# Fitting an antibody to a UPF0102 protein

A surface that mixes exposed hydrophobic side chains with charges and open backbone poses a double problem. A binder has to cover the greasy parts closely, yet give each polar group it buries a partner to replace the water it displaces. The site considered here, on UPF0102 protein A3738_15885 from an unclassified Oleiphilus, presented this mixture to an antibody Fv.

Target sequence: MNNKGTKYERLAEKHLLKNGLKLIARNYSCRLGEIDLIMRDHHAIVFVEVRYRKTDTFGSAQESINNPKQAKLVKTALLYMQQHKLFDSTCRFDTVTFDTHECKQPINWIKSAFGAH

Starting Fv: VH: DVQLQESGPSLVKPSQTLSLTCSVTGDSISRGAWSWIRKFPGNRLEYMGYVAESGFTYYNPSLKSRISITRDTSKNQYYLDLNSVTTEDTATYYCANSITKYWGQGTLVTVSA VL: DIVLTQSPATLSVTPGNSVSLSCRASQSIIGFYHWYQQKSHESPRLLIKATPYLESGIPSRFSGSGSGTDFTLSINSVETEDFGMYFCQQRYLNLITFGGGTKLEIK

Here is the predicted structure of the unmutated complex.
């Protein structure tokens, strides 16, 4: 990933830590896909997608089911949980988006941003 | 430790709405996801749906037009409403957390004239 | 959408003998495959989590195996307390699918 992606991943991580989540892993990758951040929030494993773009295409629950990128993220998350024996944990998918329409880069954190939950 | 307990009527007439409450102790329902499951007289289990922390709901497509799952975090309770019931909705209804690790005791609901 | 087919529907066994219960998935999908026991008037109890891992507190005579589309619950030397219903389950994140169940009864 380029240096800009790494910058925003670190900013997202910092924000999530301030809000009580604990870091598990950064930049998990396997043959099925990749996950920017993996965090823990109490009993839940939180898989985080960090976005730095104008496009917020995760608007509809029905659209989230049909999104090929989200399907890859789900499969990657399941593999991670299987490999780390996280069978007693619930999970969710969050997004952290940095909006480029503003002079400042505001952070938009959406818990359970797409539909498998 | 987490405990769940179903409550509601044991007899419902056809065409009415079946309404059940799950009371949760030992954890806050404002975190995680919380589900309803039923077991038919032939011992078949059916996952009905859940309500997630964000308020998102998932409903089994077979029940989509008839089911509603809601919650009241101030009472630490969540609810099942199943509309327009028929005798085929006679089952034991369970509340459970989303990963089905913790289950209520179940409550038998008979749909009969 | 996945369908879990359990066989046999009913299995009669004399206590002390060993049995195997089958669960077949309609397709091979990454997910966790669990096994539950349900005795009369009780809630389902988790036996095997994410096959093959035994849940804490479950007797070692229970074991799970399989991958892909074929999963097996084995009970070595069945005890009288083991009679009841057995369900396989596929967990795909928060989405749950149950098999049709196998009734284990005394022969």
């Amino acid at each position: 990933m380029n240096n800009k992606g790494t910058k925003y991943e670190r900013l997202a991580e910092k924000h999530l830590l301030k809000n009580g989540l604990k870091l598990i892993a950064r930049n998990y990758s396997c043959r099925l896909g990749e996950i920017d951040l993996i965090m823990r929030d109490h009993h839940a494993i939180v898989f985080v997608e960090v976005r730095y773009r104008k496009t917020d295409t995760f608007g509809s629950a029905q659209e989230s089911i049909n999104n090929p990128k989200q399907a890859k993220l789900v499969k990657t998350a399941l593999l991670y949980m299987q490999q780390h024996k996280l069978f007693d944990s619930t999970c969710r998918f969050d997004t952290v988006t940095f909006d480029t329409h503003e002079c400042k880069q505001p952070i938009n954190w959406i818990k359970s941003a797409f539909g498998a939950h | 430790d987490v405990q769940l307990q179903e409550s509601g009527p044991s007899l419902v007439k056809p065409s009415q709405t079946l309404s059940l409450t799950c009371s949760v102790t030992g954890d806050s329902i404002s975190r995680g996801a919380w589900s309803w499951i039923r077991k038919f007289p032939g011992n078949r289990l059916e996952y009905m749906g859940y309500v997630a922390e964000s308020g998102f709901t998932y409903y089994n497509p077979s029940l989509k037009s008839r089911i509603s799952i809601t919650r009241d975090t101030s009472k630490n309770q969540y609810y099942l409403d199943l509309n327009s019931v028929t005798t085929e909705d006679t089952a034991t209804y369970y509340c459970a957390n989303s990963i089905t690790k913790y289950w209520g005791q179940g409550t038998l609901v008979t749909v009969s004239a | 959408d996945i369908v879990l087919t359990q066989s046999p529907a009913t299995l009669s066994v004399t206590p002390g003998n060993s049995v195997s219960l089958s669960c077949r998935a309609s397709q091979s999908i990454i997910g966790f495959y669990h096994w539950y026991q349900q005795k009369s008037h009780e809630s389902p109890r988790l036996l095997i989590k994410a096959t093959p891992y035994l849940e804490s507190g479950i007797p070692s005579r229970f074991s799970g195996s399989g991958s892909g589309t074929d999963f097996t619950l084995s009970i070595n030397s069945v005890e009288t307390e083991d009679f009841g219903m057995y369900f396989c389950q596929q967990r795909y994140l928060n989405l749950i699918t149950f098999g049709g169940g196998t009734k284990l009864e005394i022969k």

All structures were computer models, and effects on binding were predicted from them rather than measured. Binder residues carry the prefix VH or VL, and residues without a prefix belong to the target. Numbering runs sequentially along each chain and follows no antibody scheme. Each variant was built on, and compared with, the best design so far, called the current lead.

## The loops around D88 and H42

The first variant, VH K101G, had lower predicted affinity than the starting design. The lysine, in CDR-H3, had formed a salt bridge with D88, which glycine could hardly reach. Losing that charge pair was a plausible cost, but the salt bridge between VH E53 and R92 also disappeared as other contacts rearranged, so the cause may not have been local.

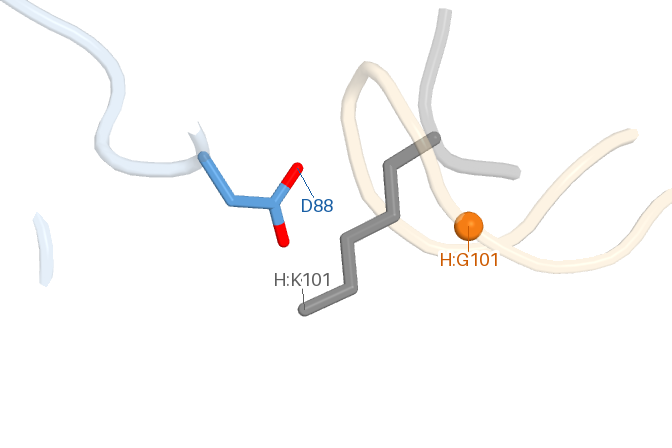
VH K101G beside D88, with the old side chain gray, the new one orange and the target blue. Throughout, dashed lines are the polar contacts of just the one model drawn; the description keeps to bonds found in a majority of the models.

The pair VL R91G and VL Y92K, in CDR-L3, was disfavored by the calculation. VL R91 had hydrogen-bonded to the backbone of F87 and S89, whereas glycine kept no lasting contact. Lysine at VL 92 still lay against L78 but lost the tyrosine's contact with V74. Arginine is a good donor for backbone carbonyls, so its removal was a likely cost, although the two edits were not separated.

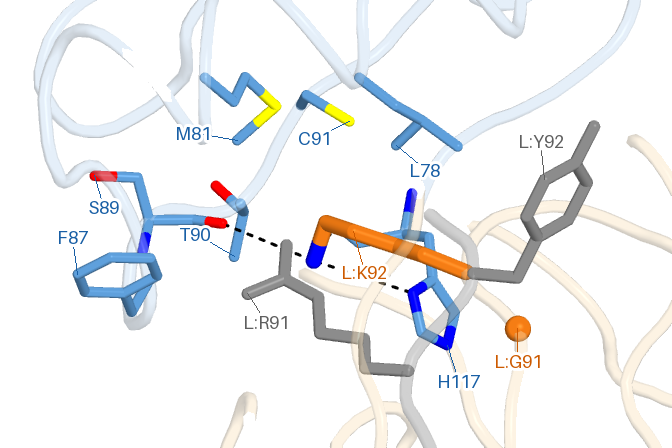
VL R91G and VL Y92K, shown with target residues including L78, F87 and S89.

With VH R31N, in CDR-H1, the Fv was expected to be a stronger binder, and this variant became the current lead. Asparagine rested against H42 as arginine had. The differences lay elsewhere: VH S54 gained contact with K111 and a hydrogen bond to S112, VL N94 bonded to the backbone of C91, and VH E53 was no longer close to the like-charged D41. The shorter side chain may have let the interface settle differently, but its own contacts did not explain the gain.

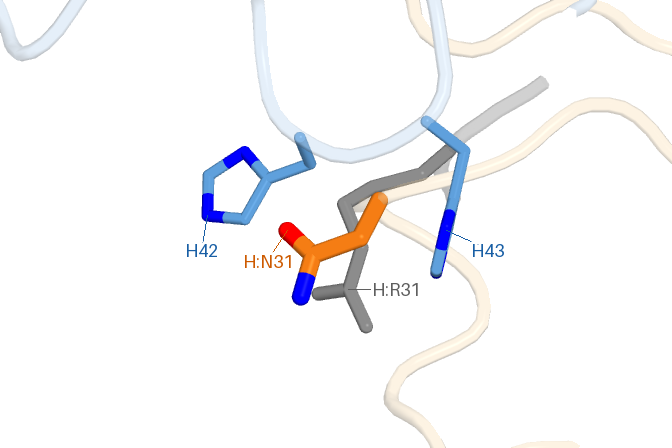
VH R31N next to H42 and H43.

## The helix around L78 and its surroundings

The next variant combined VH N31I, VH E53Y, VL L93W and VL N94W, and its predicted affinity was lower. Tryptophan at VL 93 reached F47 and A77 in the hydrophobic patch around V74, L78 and F93, but the Fv shifted on the target. VL W94 lacked the asparagine's hydrogen bond to the C91 backbone, VH I31 let go of H42, and VH Y53 only grazed K111 and S112. The added bulk may have filled one patch at the expense of polar contacts around it.

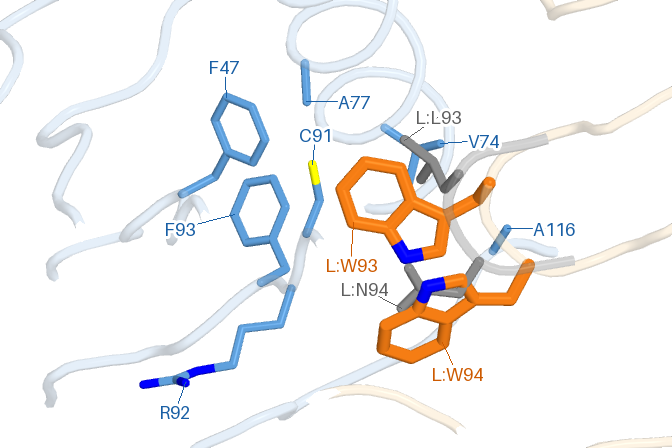
VL L93W and VL N94W among target residues including F47, V74, C91, F93 and A116.

Together, VH A52D, VH Y58F, VL I30L and VL Y92R were favored by the calculation, and all four were carried forward. Aspartate at VH 52 hydrogen-bonded to S112, which alanine had only brushed. Leucine at VL 30, which branches farther from the backbone than isoleucine, extended the contact with L78 to L79 and Q82. VH F58 stayed against H117, while VL R92 kept L78 but gave up V74 and A116.

The new hydrogen bond and wider coverage of the helix were plausible contributors, though neither was isolated. The salt bridge from VH K101 to D88 was lost, so that pairing was evidently dispensable in this setting.

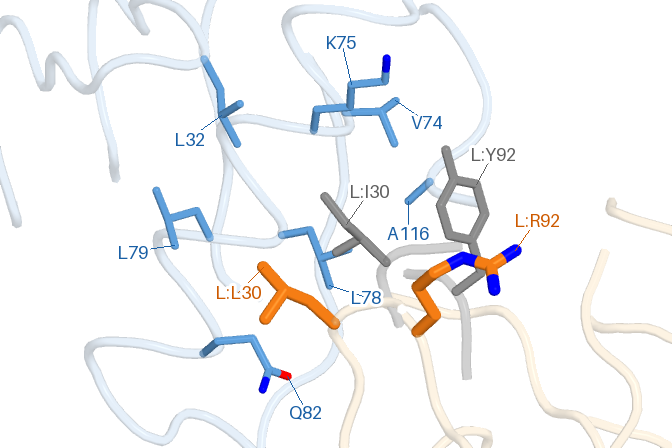
VL I30L and VL Y92R, with target residues including V74, L78, L79 and Q82.

Combining VH N31R with VH I99V left predicted affinity about the same, and the current lead was kept. The restored arginine still touched H42, and the smaller valine in CDR-H3 lay against S89 in place of D88. Either the earlier advantage of asparagine depended on its surroundings, or the two edits offset each other.

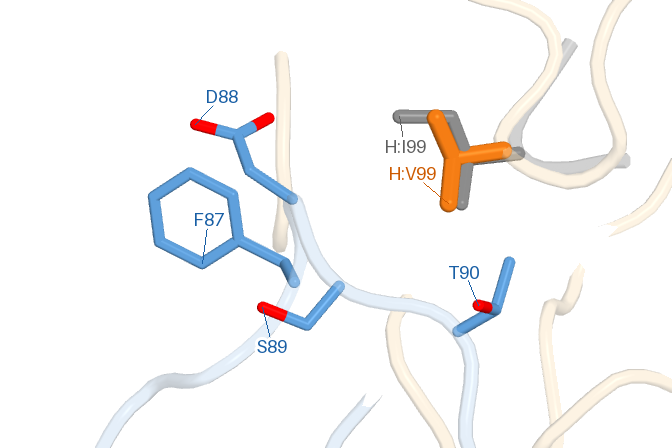
VH I99V beside F87, D88, S89 and T90.

A variant carrying VH S54L, VH F58W, VL I30L's successor VL L30V, and VL A50N was expected to be a weaker binder. Leucine at VH 54 still met K111 but had no hydroxyl for S112, and the bond from VH D52 to S112 went too. Valine at VL 30 scarcely reached the helix. VH W58 and VL N50 kept their respective partners, H117 and F87. The lost hydrogen bonds and thinner packing probably outweighed the return of the VH K101 salt bridge.

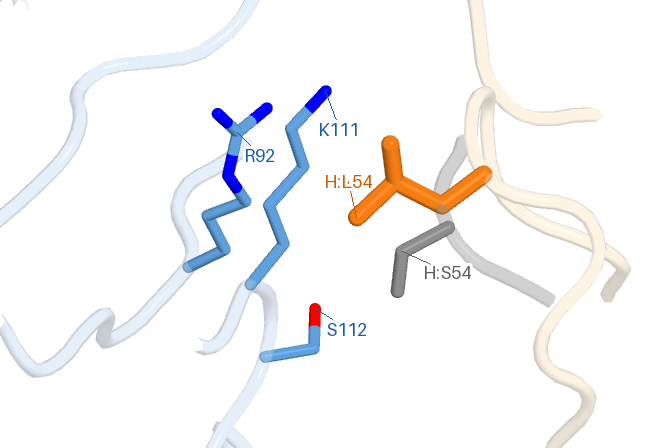
VH S54L near R92, K111 and S112.

The single edit VL F32V, in CDR-L1, gave far lower predicted affinity. The phenyl ring had spanned Q82, K85, L86 and F87, where the helix runs into a loop, and valine reached only Q82. Hydrogen bonds from VH to H43 and S112 were lost as well. A broad, flat side chain seemed to be needed here, both to cover this junction and perhaps to steady the whole Fv.

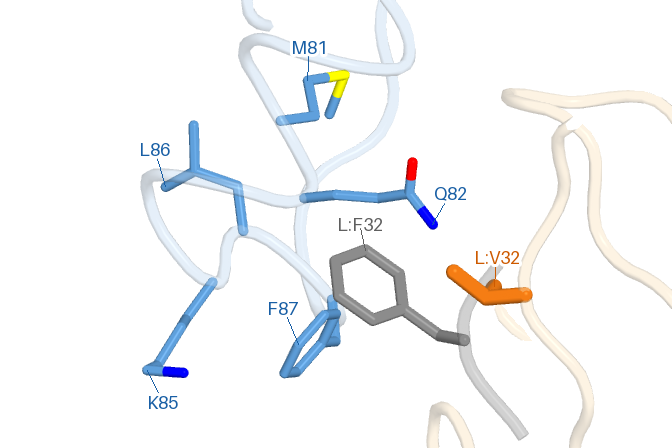
VL F32V facing M81, Q82, K85, L86 and F87.

## The C-terminal loop and the helix end at Q82

VH S54D with VH S98K was strongly disfavored by the calculation. In the current lead, VH S54 touched K111 and hydrogen-bonded to S112, while VH S98 only skimmed T90. An aspartate near K111 might look attractive, but it would also join VH D52 and VH E53 in a run of acidic residues. The variant could not be placed reliably on the target, so such charge crowding remained a conjecture.

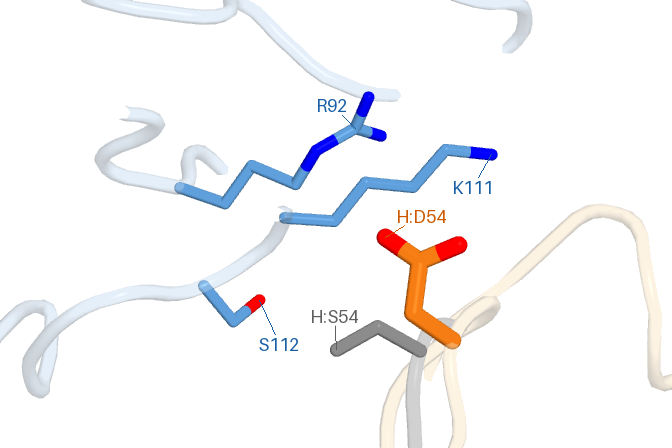
VH S54D laid onto the earlier design's pose, with R92, K111 and S112.

Predicted affinity was higher for VH F56Y paired with VH S98G, and this variant became the current lead. The tyrosine, in CDR-H2, kept the ring's packing against S112, F114 and G115 and added hydrogen bonds to H117 and the backbone of G115. Glycine at VH 98 remained at the fringe of T90. A hydroxyl added to an already well-seated ring was the likelier explanation, though glycine could have helped by loosening CDR-H3.

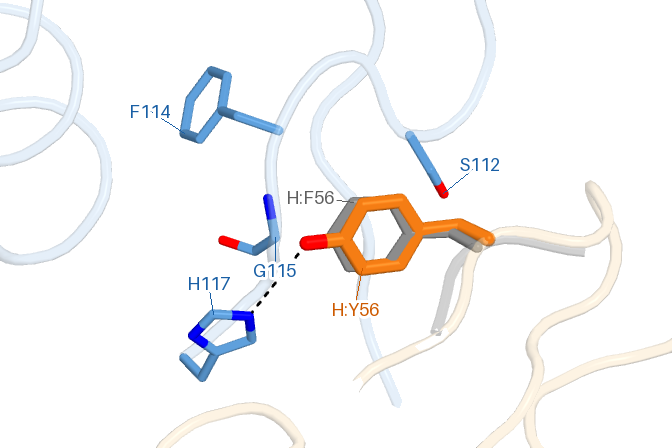
VH F56Y against S112, F114, G115 and H117.

After VL G31S, the design was expected to be a much weaker binder. The glycine had hydrogen-bonded through its backbone to Q82. Serine lost that bond and made only glancing contact with L78, and the backbone pairing of VL N94 with A116 also disappeared. Even a small side chain may have been too much for the approach or conformation that this stretch of CDR-L1 required.

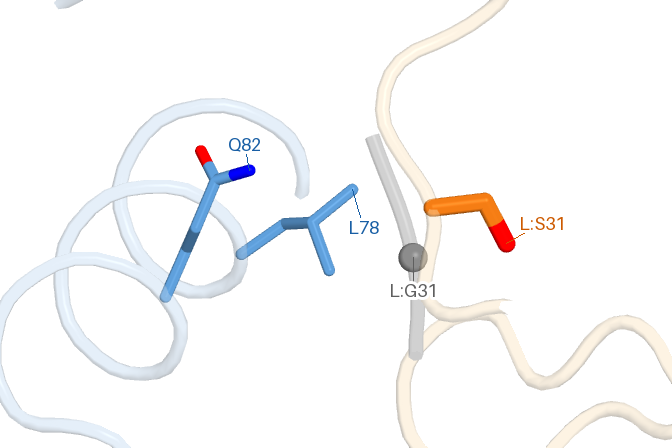
VL G31S near L78 and Q82.

The calculation strongly disfavored the combination of VH Y56R, VH F58Y, VL N94D and VL L95N. Arginine at VH 56 stayed against S112 and F114 but lost the tyrosine's bonds to G115 and H117. Aspartate at VL 94 lost the bonds to C91 and A116; unlike asparagine, it cannot donate a side-chain hydrogen bond. VH Y58 kept its contact with H117, and VL N95 gained a hydrogen bond there, apparently too little to compensate.

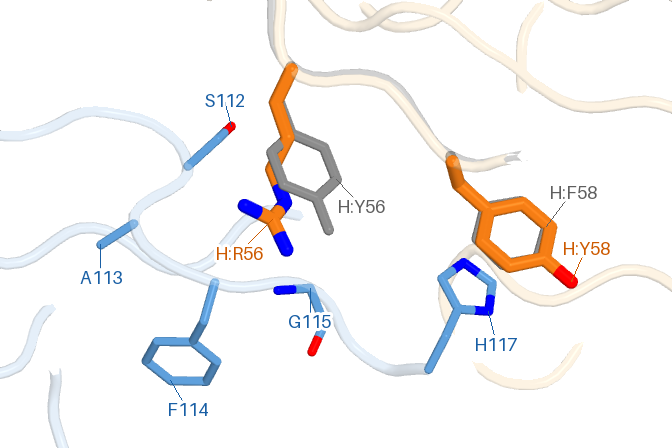
VH Y56R and VH F58Y beside S112, A113, F114, G115 and H117.

VH Y56R appeared again, this time with VL N94R, and predicted affinity was far lower. VL R94 preserved the hydrogen bonds to the backbone of C91 and A116. VH R56 found new backbone partners in S112 and A113, but again left G115 and H117. The two variants pointed toward loss of the tyrosine as a shared cost, although neither tested it alone. New hydrogen bonds need not make up for a ring that both packs and bonds.

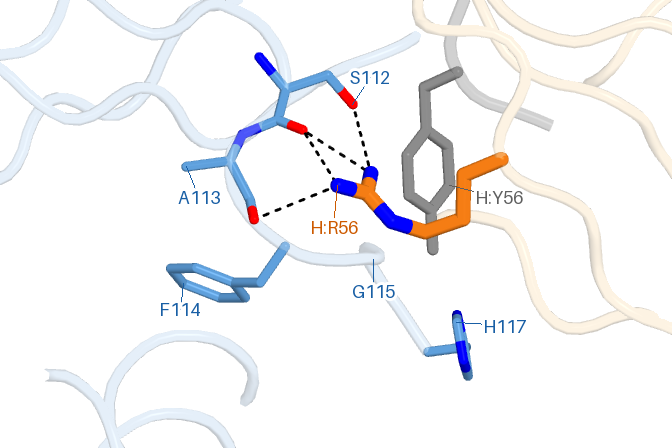
VH Y56R with the target stretch from S112 to G115, and H117.

## The loop around F87

VL K49N, a framework edit, was heavily disfavored by the calculation. Lysine had done two jobs, lying against F87 and forming a salt bridge with D88. Asparagine is shorter and neutral, so it probably could not serve both. No dependable model of the complex emerged to check that reading.

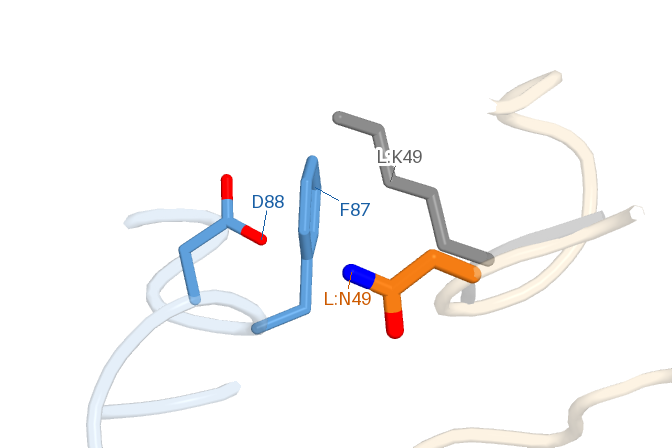
VL K49N laid onto the earlier design's pose, beside F87 and D88.

The variant with VL Y53Q and VL R91G was expected to be a far weaker binder. Glutamine in CDR-L2 kept contact with F87 but lost the tyrosine's packing and hydrogen bond with K85. Glycine again removed the bonds to the backbone of F87 and S89. The Fv shifted, and VH Y56 lost its hold on F114 and H117. Both variants containing VL R91G were disfavored, which suggested an anchoring role for the arginine without proving it.

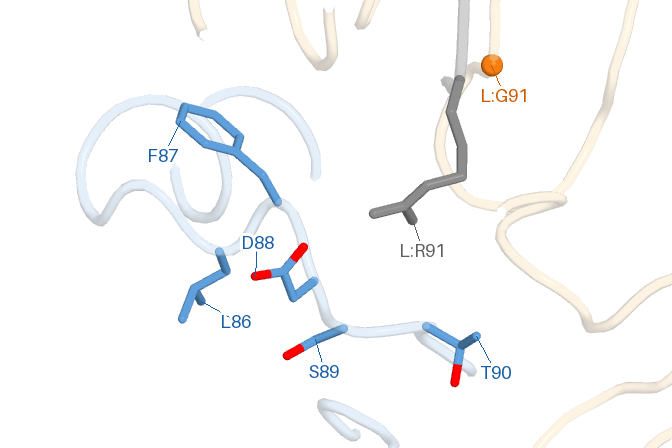
VL R91G beside the target segment from L86 to T90.

## What the target asked of a binder

The best design overall was the variant that introduced VH F56Y and VH S98G. It also carried VH R31N, VH A52D, VH Y58F, VL I30L and VL Y92R. Its predicted affinity was far higher than that of the starting Fv, and its interface was modelled with confidence.

Final Fv: VH: DVQLQESGPSLVKPSQTLSLTCSVTGDSISNGAWSWIRKFPGNRLEYMGYVDESGYTFYNPSLKSRISITRDTSKNQYYLDLNSVTTEDTATYYCANGITKYWGQGTLVTVSA VL: DIVLTQSPATLSVTPGNSVSLSCRASQSILGFYHWYQQKSHESPRLLIKATPYLESGIPSRFSGSGSGTDFTLSINSVETEDFGMYFCQQRRLNLITFGGGTKLEIK

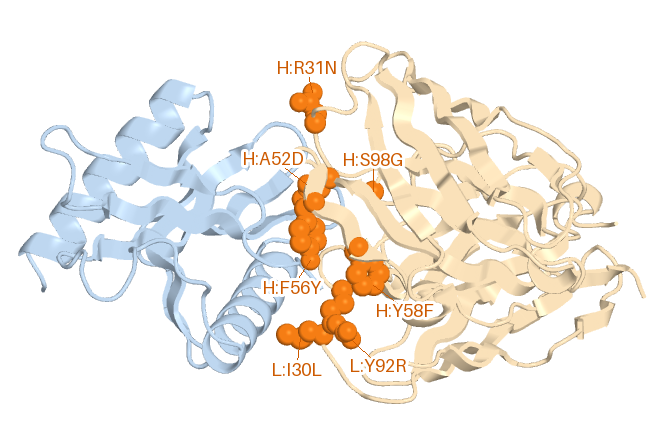
The whole final complex, with the target pale blue, the binder pale orange and the side chains that differ from the start as orange spheres.

Along the helix, the predictions favored close hydrophobic fit. The clearest evidence, from single edits, supported a broad aromatic ring at VL 32 and glycine at VL 31, whose backbone bonded to Q82. Combined edits were consistent with leucine at VL 30 and VL 93, both against L78.

Around F87 and D88, they favored long side chains able to make polar contacts: lysine at VL 49 for packing and charge pairing and, less directly, arginine at VL 91 for the backbone and tyrosine at VL 53 for K85. At the C-terminal loop, the preferred arrangement was tyrosine at VH 56, with aspartate at VH 52 and serine at VH 54 bonding to S112, and asparagine at VL 94 linking C91 and A116. Asparagine at VH 31 suited the H42 edge, though its advantage may have depended on context.

The predictions argued against shrinking VL F32, adding a side chain at VL G31, or giving up the lysines at VL 49 and VH 101. They also disfavored combinations that stripped VL R91, put arginine at VH 56, replaced VH S54 with leucine or aspartate, or loaded CDR-L3 with tryptophans. Added bulk or charge was no guarantee of a gain, and the favored variants generally kept the central packing while adding hydrogen bonds around it.